Mutations at the interface between a nanobody and an Enterococcus bacteriocin immunity protein

The starting design was a nanobody that set all three of its complementarity-determining regions (CDRs) against a mostly helical face of a bacteriocin immunity protein from Enterococcus. All structures and binding changes described here were predicted by computation, and none was observed experimentally.

Target sequence: MSDLKWYAGGAERKKEAMKLIESLMAELPNEAHLEPLRKMLVSYHEELMKEQSAIPYILSRFNIEVSKVLLDHGITLSEKPAEQLKELSRLSNIRYGY

Starting nanobody sequence: EVQLVESGGGLVQAGGSLRLFCAASGFTLSIYSAAWLRQAPGKRREWVAYINNNGDTDYADSVRDRFTISRDNAKNTVSLQMNSLKPEDTAIYFCAAGPFDTNPRSRSIDQLKHWGQGTQVTVSS

Co-folded model of the target and the binder:
């Protein structure tokens, strides 16, 4: 059982996003029709690592692009990768309270 | 800083063996496919072996059954065991990582995101 964490800022969100991408990559089979998704995941992992833009902005773009890649390439994920992708998408939706 | 660093090269007699190592720092090698490429004097760089993030491997015909690529994700490394070395294996060997396509015809060096500086292997007769 993994610990639950509250994300207070970009540094924690970055770490969790990169960890989720790594886990998702481990679950994806190395099949040709999944190559656009794998390339996109690697590109966003590198962008998060470099942090040349704000983390929430990077994650917002990721959410839009991943939906487009799945639709454009007819990708259907099995249960575990689909859950990991949902968790990754939720990171862009964590709001900072007052 | 993002780096791949090769080691293990050197001078060896024909029929001998060497093991090359490639260590990654500053990034997580396990999400990449990894490859060894080589460049012989006067020739273009050619791929030698690759291993995807799931552990599937492929080799150039000239080294199949003599060379073995492996990865150790816990150590963030890739290695190349080279047996039955021939003078024609003399080259600078490069470690590289990227999201390789599974289709051999679309594997391109432009897909390689990270490169080492290379290690010299010289096989004398």
């Amino acid at each position: 059982m993994s610990d639950l964490k509250w994300y207070a800022g970009g540094a924690e969100r970055k770490k969790e996003a990169m960890k989720l991408i790594e886990s998702l990559m481990a679950e994806l089979p190395n099949e040709a029709h999944l190559e656009p998704l794998r390339k996109m995941l690697v590109s966003y992992h590198e962008e998060l690592m470099k942090e040349q833009s704000a983390i929430p902005y990077i994650l917002s773009r990721f959410n839009i692009e991943v939906s487009k890649v799945l639709l454009d390439h007819g990708i259907t994920l099995s249960e575990k990768p689909a859950e990991q992708l949902k968790e990754l998408s939720r990171l862009s939706n964590i709001r900072y309270g007052y | 800083e993002v780096q791949l660093v090769e080691s293990g090269g050197g001078l060896v007699q024909a029929g001998g063996s060497l093991r090359l190592f490639c260590a990654a720092s500053g990034f997580t090698l396990s999400i990449y496919s990894a490859a060894w490429l080589r460049q012989a004097p006067g020739k273009r760089r050619e791929w030698v072996a690759y291993i995807n993030n799931n552990g599937d491997t492929d080799y150039a015909d000239s080294v199949r059954d003599r060379f073995t690529i492996s990865r150790d994700n816990a150590k963030n490394t890739v290695s190349l065991q080279m047996n039955s070395l021939k003078p024609e294996d003399t080259a600078i060997y490069f470690c590289a990582a990227g999201p390789f396509d599974t289709n051999p015809r679309s594997r391109s060096i432009d897909q390689l995101k990270h490169w080492g500086q290379g290690t010299q292997v010289t096989v004398s007769s």

Residues were numbered sequentially along each chain, without an antibody scheme. In CDR1, Ile31 lay against the target's Glu22, Met25, Val42 and His45, and Phe27 against Met49, while Thr28 hydrogen-bonded to Glu22 and Tyr32 to Glu46. CDR2 met the end of a target helix and the following loop, with Asn53 and Asn54 bonding to the backbone of Met25 and Leu28, respectively. In CDR3, Pro99 rested on the target's Lys39 and Val42, Asp101 and Thr102 lay by Glu35, and Lys113 and His114 met Glu46.

The first mutant changed Phe27 to Arg in CDR1, and its predicted affinity was far lower. The phenyl ring had rested on the target's Met49, a natural partner for an aromatic group. Arginine probably suited that nonpolar contact poorly, although the mutant could not be placed reliably on the target.

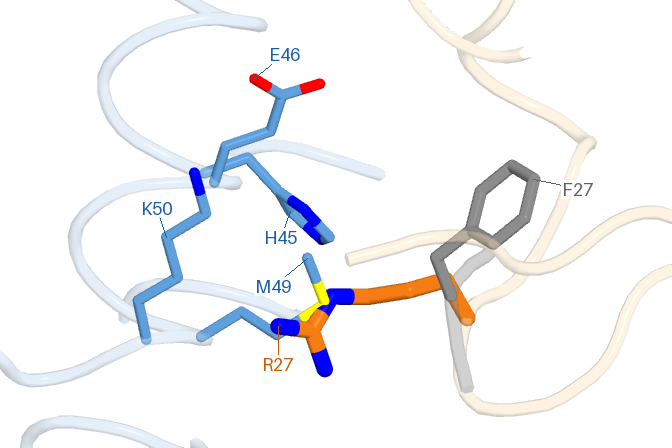
Phe27 to Arg, laid onto the earlier pose near Glu46 and Met49, with the old side chain gray, the new one orange and target residues blue. Here and below, any dashes link polar atoms that lie close in one sampled model; the description keeps to bonds found in a majority of the models.

Combining Phe27 to Val, Tyr32 to Phe, Asn54 to Arg and Gln111 to Thr gave a mutant that ranked lower than the starting design. It shrank the side chain facing the target's Met49 and removed the hydroxyl available to bond with Glu46. Either loss could have mattered, but four changes and an uncertain pose left the cause open.

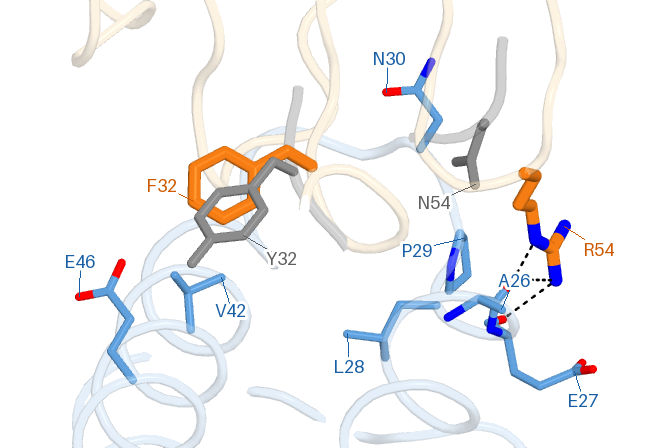
Asn54 to Arg and Tyr32 to Phe, with the target's Ala26 through Asn30, Val42 and Glu46.

With Asn54 to Gln alone, computed binding went up, and this mutant became the incumbent, the best design so far and the parent of subsequent mutants. Both amides hydrogen-bonded to the backbone of the target's Leu28, while the binder's Pro99 lost contact with Lys39. The contacts did not explain the gain, though glutamine's extra methylene may have let it reach the loop more comfortably.

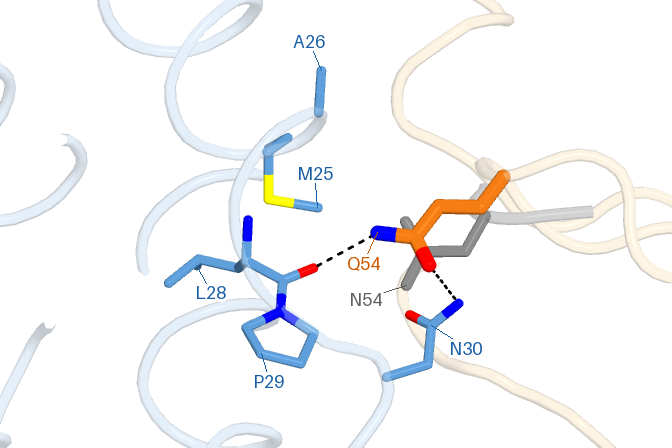
Asn54 to Gln beside the target's Ala26, Leu28 and Asn30.

Arg107 to Gln, in CDR3, was computed to be strongly unfavorable. In the incumbent, the arginine formed a salt bridge with the target's Glu35. A neutral amide could not supply that charge pairing, which may be why no dependable pose emerged.

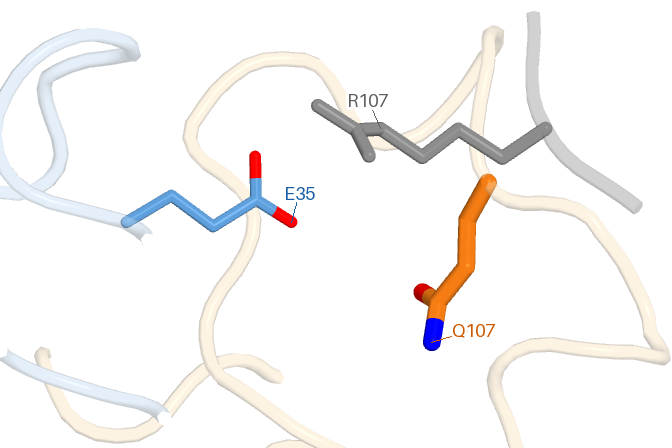
Arg107 to Gln, overlaid on the earlier pose, with the target's Glu35.

A double mutant, Thr102 to Pro with Gln111 to Asp, ranked higher and became the incumbent. Neither CDR3 position held a persistent target contact immediately before or after the change, so direct interactions offered no explanation. Proline might have stiffened the loop in a useful shape, but its effect could not be separated from that of the aspartate.

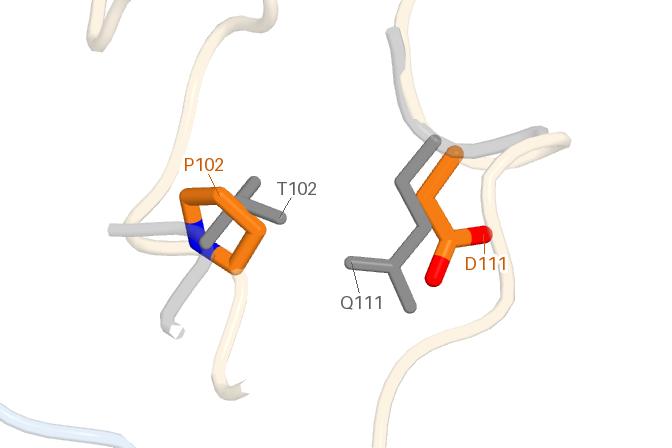
Thr102 to Pro and Gln111 to Asp, with no target residue near enough to be drawn.

Changing Gln54 to Asp sent computed binding sharply down. The incumbent's glutamine by then hydrogen-bonded to the target's Asn30 and to the backbone of Ala26 and Leu28, whereas the mutant had no well-defined placement. Aspartate is shorter, negatively charged and without a side-chain hydrogen-bond donor, so it was probably a poor partner for backbone carbonyls.

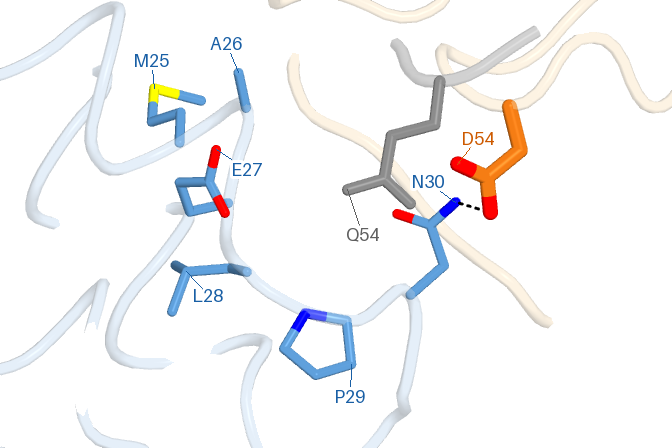
Gln54 to Asp beside the target segment from Met25 through Asn30.

Predicted affinity was lower for Arg107 to Leu. The salt bridge to the target's Glu35 disappeared, and leucine found no lasting contact in its place. A hydrocarbon side chain presumably had little to offer a carboxylate.

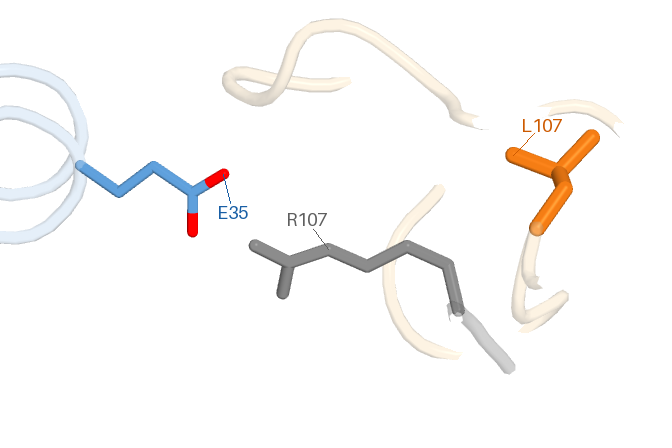
Arg107 to Leu near the target's Glu35.

In CDR2, Asn52 to His ranked below the incumbent. Asparagine had simply leaned on the target's Asn30, whereas histidine hydrogen-bonded to Asn30 and Glu35 and touched Arg38, and further contacts appeared elsewhere. However, the binder's Asn53 lost its bonds to Asn30 and the Met25 backbone, and Gln54 lost its bond to Asn30. The ring seemed to have disturbed a neighboring network worth more than the contacts it brought.

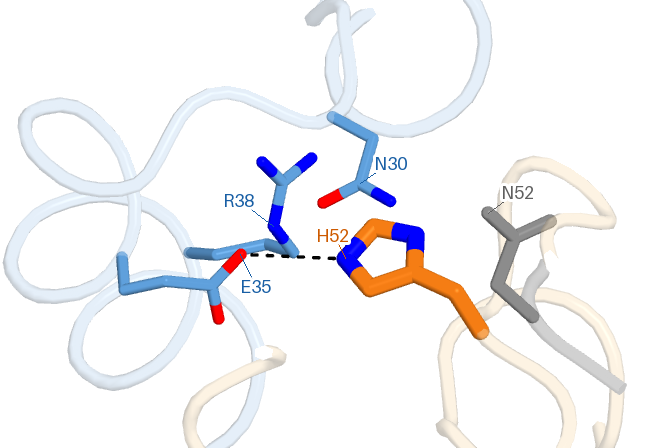
Asn52 to His among the target's Asn30, Glu35 and Arg38.

The mutant carrying Arg107 to Trp had a much lower predicted affinity. Tryptophan gave up the salt bridge with the target's Glu35 without settling against anything else, and the binder's Asp101 came away from Asn30. Bulk was apparently no substitute for a flexible, positively charged side chain.

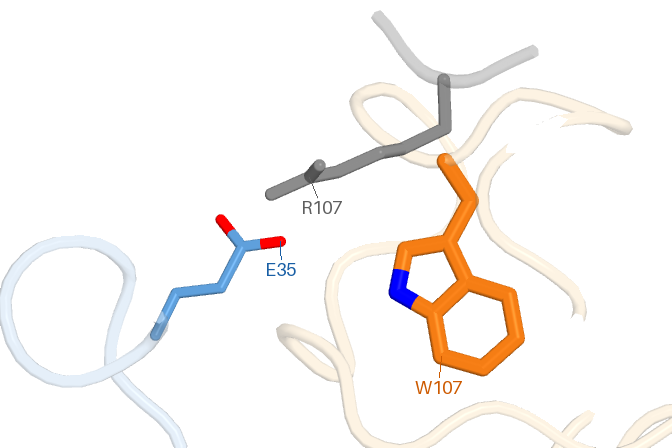
Arg107 to Trp, shown with the target's Glu35.

Phe27 to His, Gln54 to Ala, Pro99 to Tyr and Arg107 to Thr together ranked far lower. The set removed both the amide that bonded to the target's loop and the charge that paired with Glu35, and it put a large ring where proline had met Val42. No trustworthy pose resulted, and the loss could not be assigned to any one mutation.

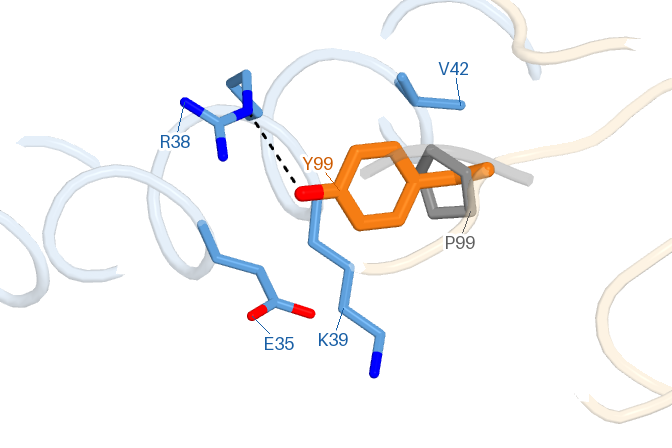
Pro99 to Tyr with the target's Glu35, Arg38, Lys39 and Val42.

When Tyr32 to Ile was paired with Pro99 to Tyr, computed binding went down steeply. Tyr32 had lain against the target's Val42 and Glu46 and hydrogen-bonded to the latter, a bond that an isoleucine side chain could not make. Pro99 had also touched Val42, so both mutations may have spoiled the fit around it, though the mutant's position was unresolved.

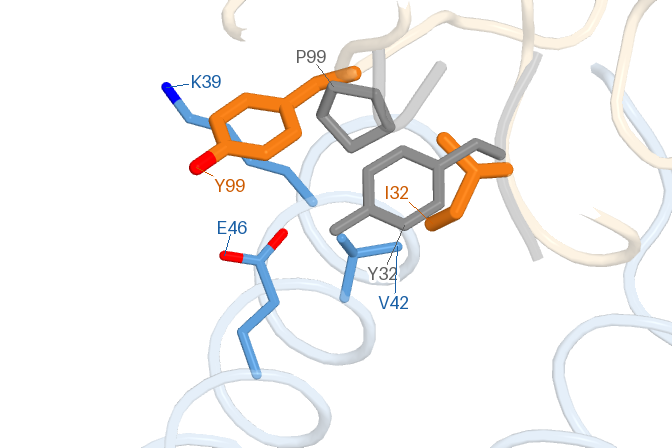
Pro99 to Tyr and Tyr32 to Ile, superimposed on the earlier pose, with the target's Lys39, Val42 and Glu46.

Reverting Gln54 to Asn was computed to be highly unfavorable. Where glutamine had bonded to the target's Ala26, Leu28 and Asn30, asparagine only grazed that segment. Because the amide was retained and just one methylene removed, the result pointed to reach as an important property at this position.

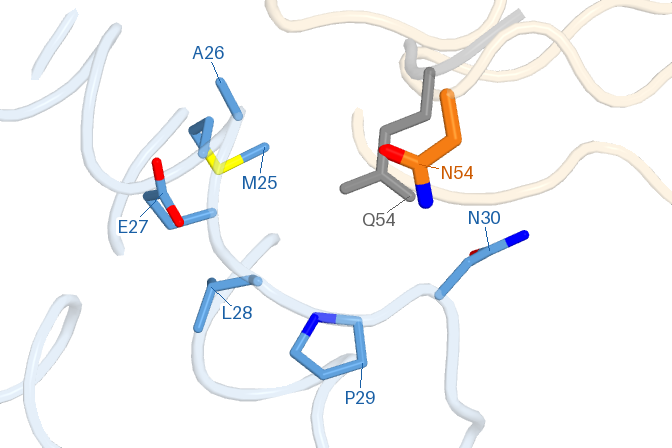
Gln54 to Asn alongside the target's Met25 through Asn30.

Asp101 to Pro with Ile109 to Glu left predicted affinity essentially unchanged, and the incumbent was retained. Proline touched the target's Asn30 as aspartate had, and position 109 had no regular partner in either form. The salt bridge from the binder's Arg107 to Glu35 was lost at no evident net cost, suggesting either that something compensated or that the arginine's value extended beyond that bridge.

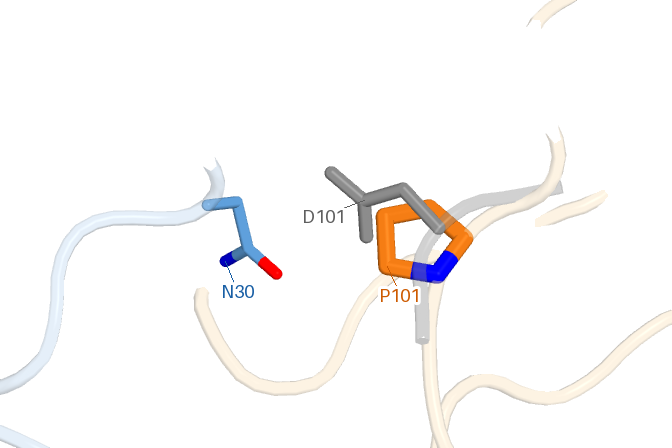
Asp101 to Pro next to the target's Asn30.

Pro99 to Val gave a higher predicted affinity and was carried forward. Proline had touched only the target's Val42, whereas valine also lay against Arg38 and Lys39, its compact branched side chain plausibly fitting their aliphatic stems. The binder's Asp111 gained a salt bridge with Lys39, although it also approached the like-charged Glu35. Phe100 and Asp101 in the same loop lost contacts, so the benefit may have involved a wider resettling of CDR3.

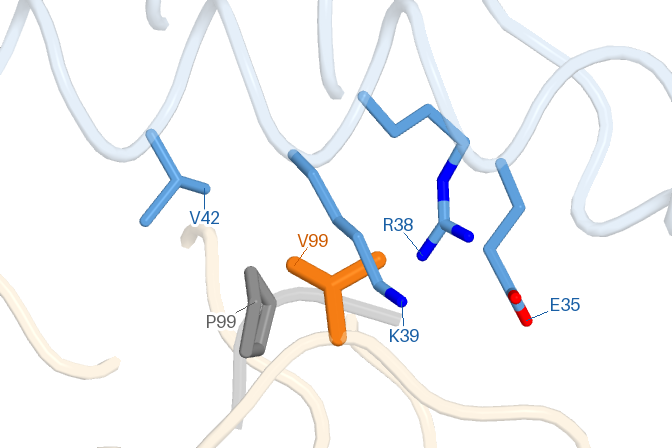
Pro99 to Val with the target's Glu35, Arg38, Lys39 and Val42.

Introducing both Ser33 to Trp and Val99 to Trp drove computed binding far down. Trp33 merely brushed the target's Asn30, as serine had, and Trp99 kept the contact with Lys39 but lost Arg38 and Val42. The binder also lost the bond from Asn53 to Asn30 and the bridge from Asp111 to Lys39. One or both indoles were probably too large for the surfaces to fit closely.

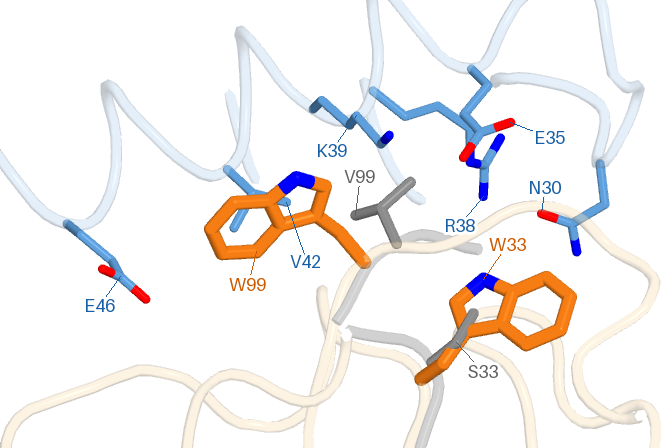
Val99 to Trp and Ser33 to Trp, with target residues including Asn30, Arg38, Lys39 and Val42.

A mutant combining Gln54 to Asn, Val99 to Pro, Pro102 to Ile and Asp111 to Gln ranked far below the incumbent. It shortened the amide facing the target's loop, withdrew valine from the helix and removed the charge paired with Lys39, and its pose was uncertain. Results for the single changes at 54 and 99 were consistent with this loss, but the shares of the other two remained unknown.

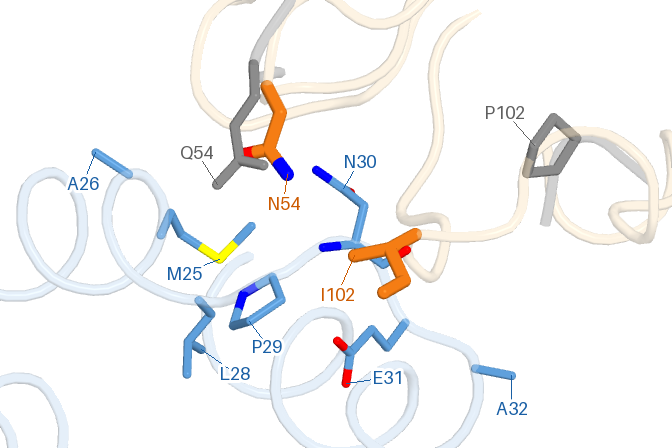
Gln54 to Asn and Pro102 to Ile, laid onto the earlier pose, with the target's Ala26, Leu28, Asn30, Glu31 and Ala32.

Predicted affinity was much lower with the combination of Gly26 to Asn, Asn53 to Pro, Gln54 to Leu and His114 to Tyr. Asn53 had bonded to the target's Met25 backbone, Asn30 and Arg38, and His114 to Glu46. Proline and leucine left positions 53 and 54 without side-chain hydrogen bonding, a plausible cause that could not be isolated, especially as the complex was not modelled with confidence.

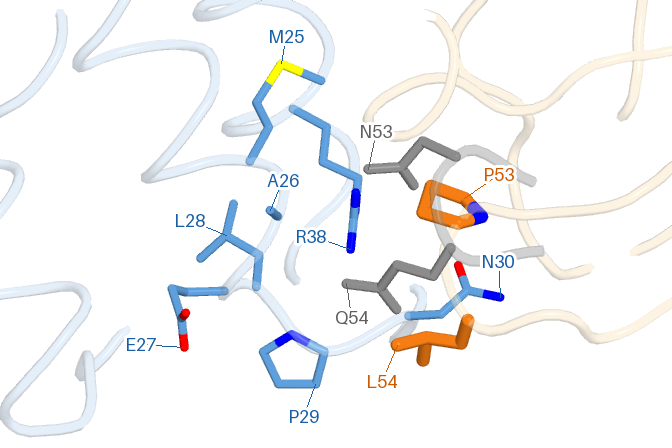
Gln54 to Leu and Asn53 to Pro, with the target's Met25 through Asn30 and Arg38.

Ser33 to Asp, Asp101 to Ala, Asp110 to Ser and Leu112 to Val were jointly computed to be favorable, and all four entered the incumbent. Serine had only skimmed the target's Asn30, but Asp33 formed a salt bridge with Arg38. Ala101 gave up a backbone hydrogen bond to Glu35 while removing a negative charge near it, and positions 110 and 112 had no stable target contact before or after. Elsewhere in the binder, Pro102 met Glu31, Asp111 was no longer close to Glu35, and Lys113 exchanged a salt bridge with Glu46 for a hydrogen bond to Ser43. Better charge matching was a reasonable explanation, although none of the four was tested alone.

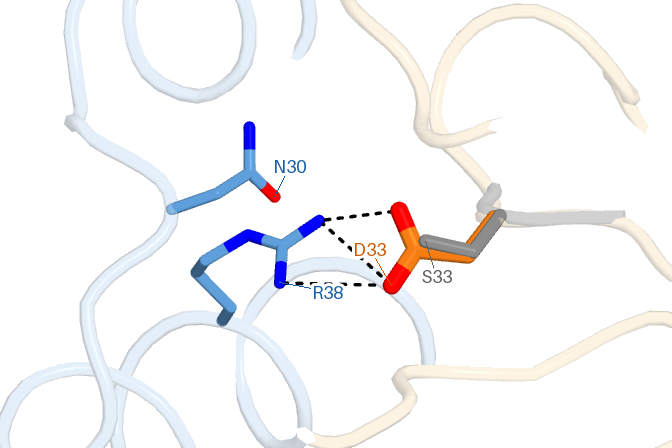
Ser33 to Asp with the target's Asn30 and Arg38.

Gly26 to Trp together with Val99 to Ser ranked much lower. Tryptophan lay against the target's Met49 and Lys50, where glycine had scarcely reached Met49, but serine retained only Lys39 of valine's partners. The binder's Phe27 and His114 also lost packing against Glu46, and Thr28 against His45. The loss may have reflected poorer nonpolar coverage at 99, displacement of CDR1 by the indole, or both.

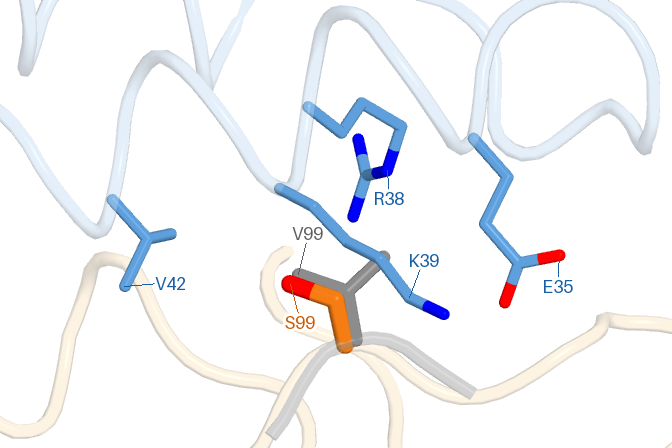
Val99 to Ser with the target's Glu35, Arg38, Lys39 and Val42.

The best design overall was the remaining incumbent, which ranked far higher than the starting nanobody and had a confidently predicted interface. It carried Ser33 to Asp, Asn54 to Gln, Pro99 to Val, Asp101 to Ala, Thr102 to Pro, Asp110 to Ser, Gln111 to Asp and Leu112 to Val.

Final nanobody sequence: EVQLVESGGGLVQAGGSLRLFCAASGFTLSIYDAAWLRQAPGKRREWVAYINNQGDTDYADSVRDRFTISRDNAKNTVSLQMNSLKPEDTAIYFCAAGVFAPNPRSRSISDVKHWGQGTQVTVSS

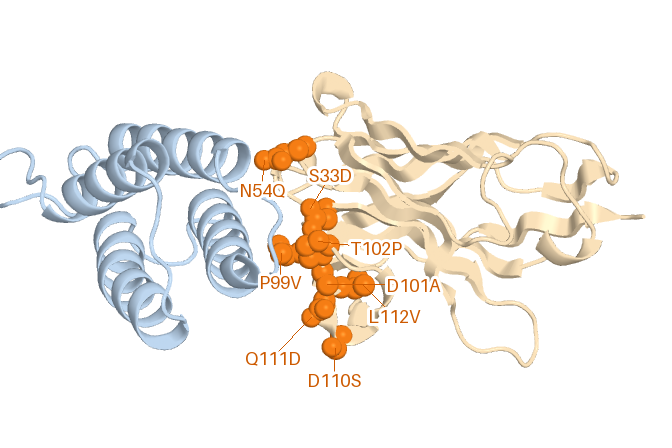
The whole final complex, with the target pale blue, the binder pale orange and the side chains that differ from the start as orange spheres.

Taken together, the predictions favored a binder that met the target's loop with amides and its helices with closely fitted nonpolar groups. The clearest preferences were glutamine at binder position 54, long enough to bond with Asn30 and the backbone of Ala26 and Leu28, and a compact valine at 99 against Arg38, Lys39 and Val42. Asn52 and Asn53 completed the polar network. Ile31, which was never varied, and Tyr32 covered the area around the target's Val42, Tyr32 and His114 bonded to Glu46, and phenylalanine was much preferred to arginine at 27.

Around these contacts, the favored design placed Asp33 and Asp111 opposite the target's Arg38 and Lys39, though each arrived with other mutations. Arginine at binder position 107 outranked every replacement tried, even though its bridge to Glu35 was not among the final contacts. The predictions argued against a shorter or acidic side chain at 54, against combinations that put a bulky aromatic or a small polar residue at 99, and against adding contacts at the expense of the CDR2 hydrogen bonds.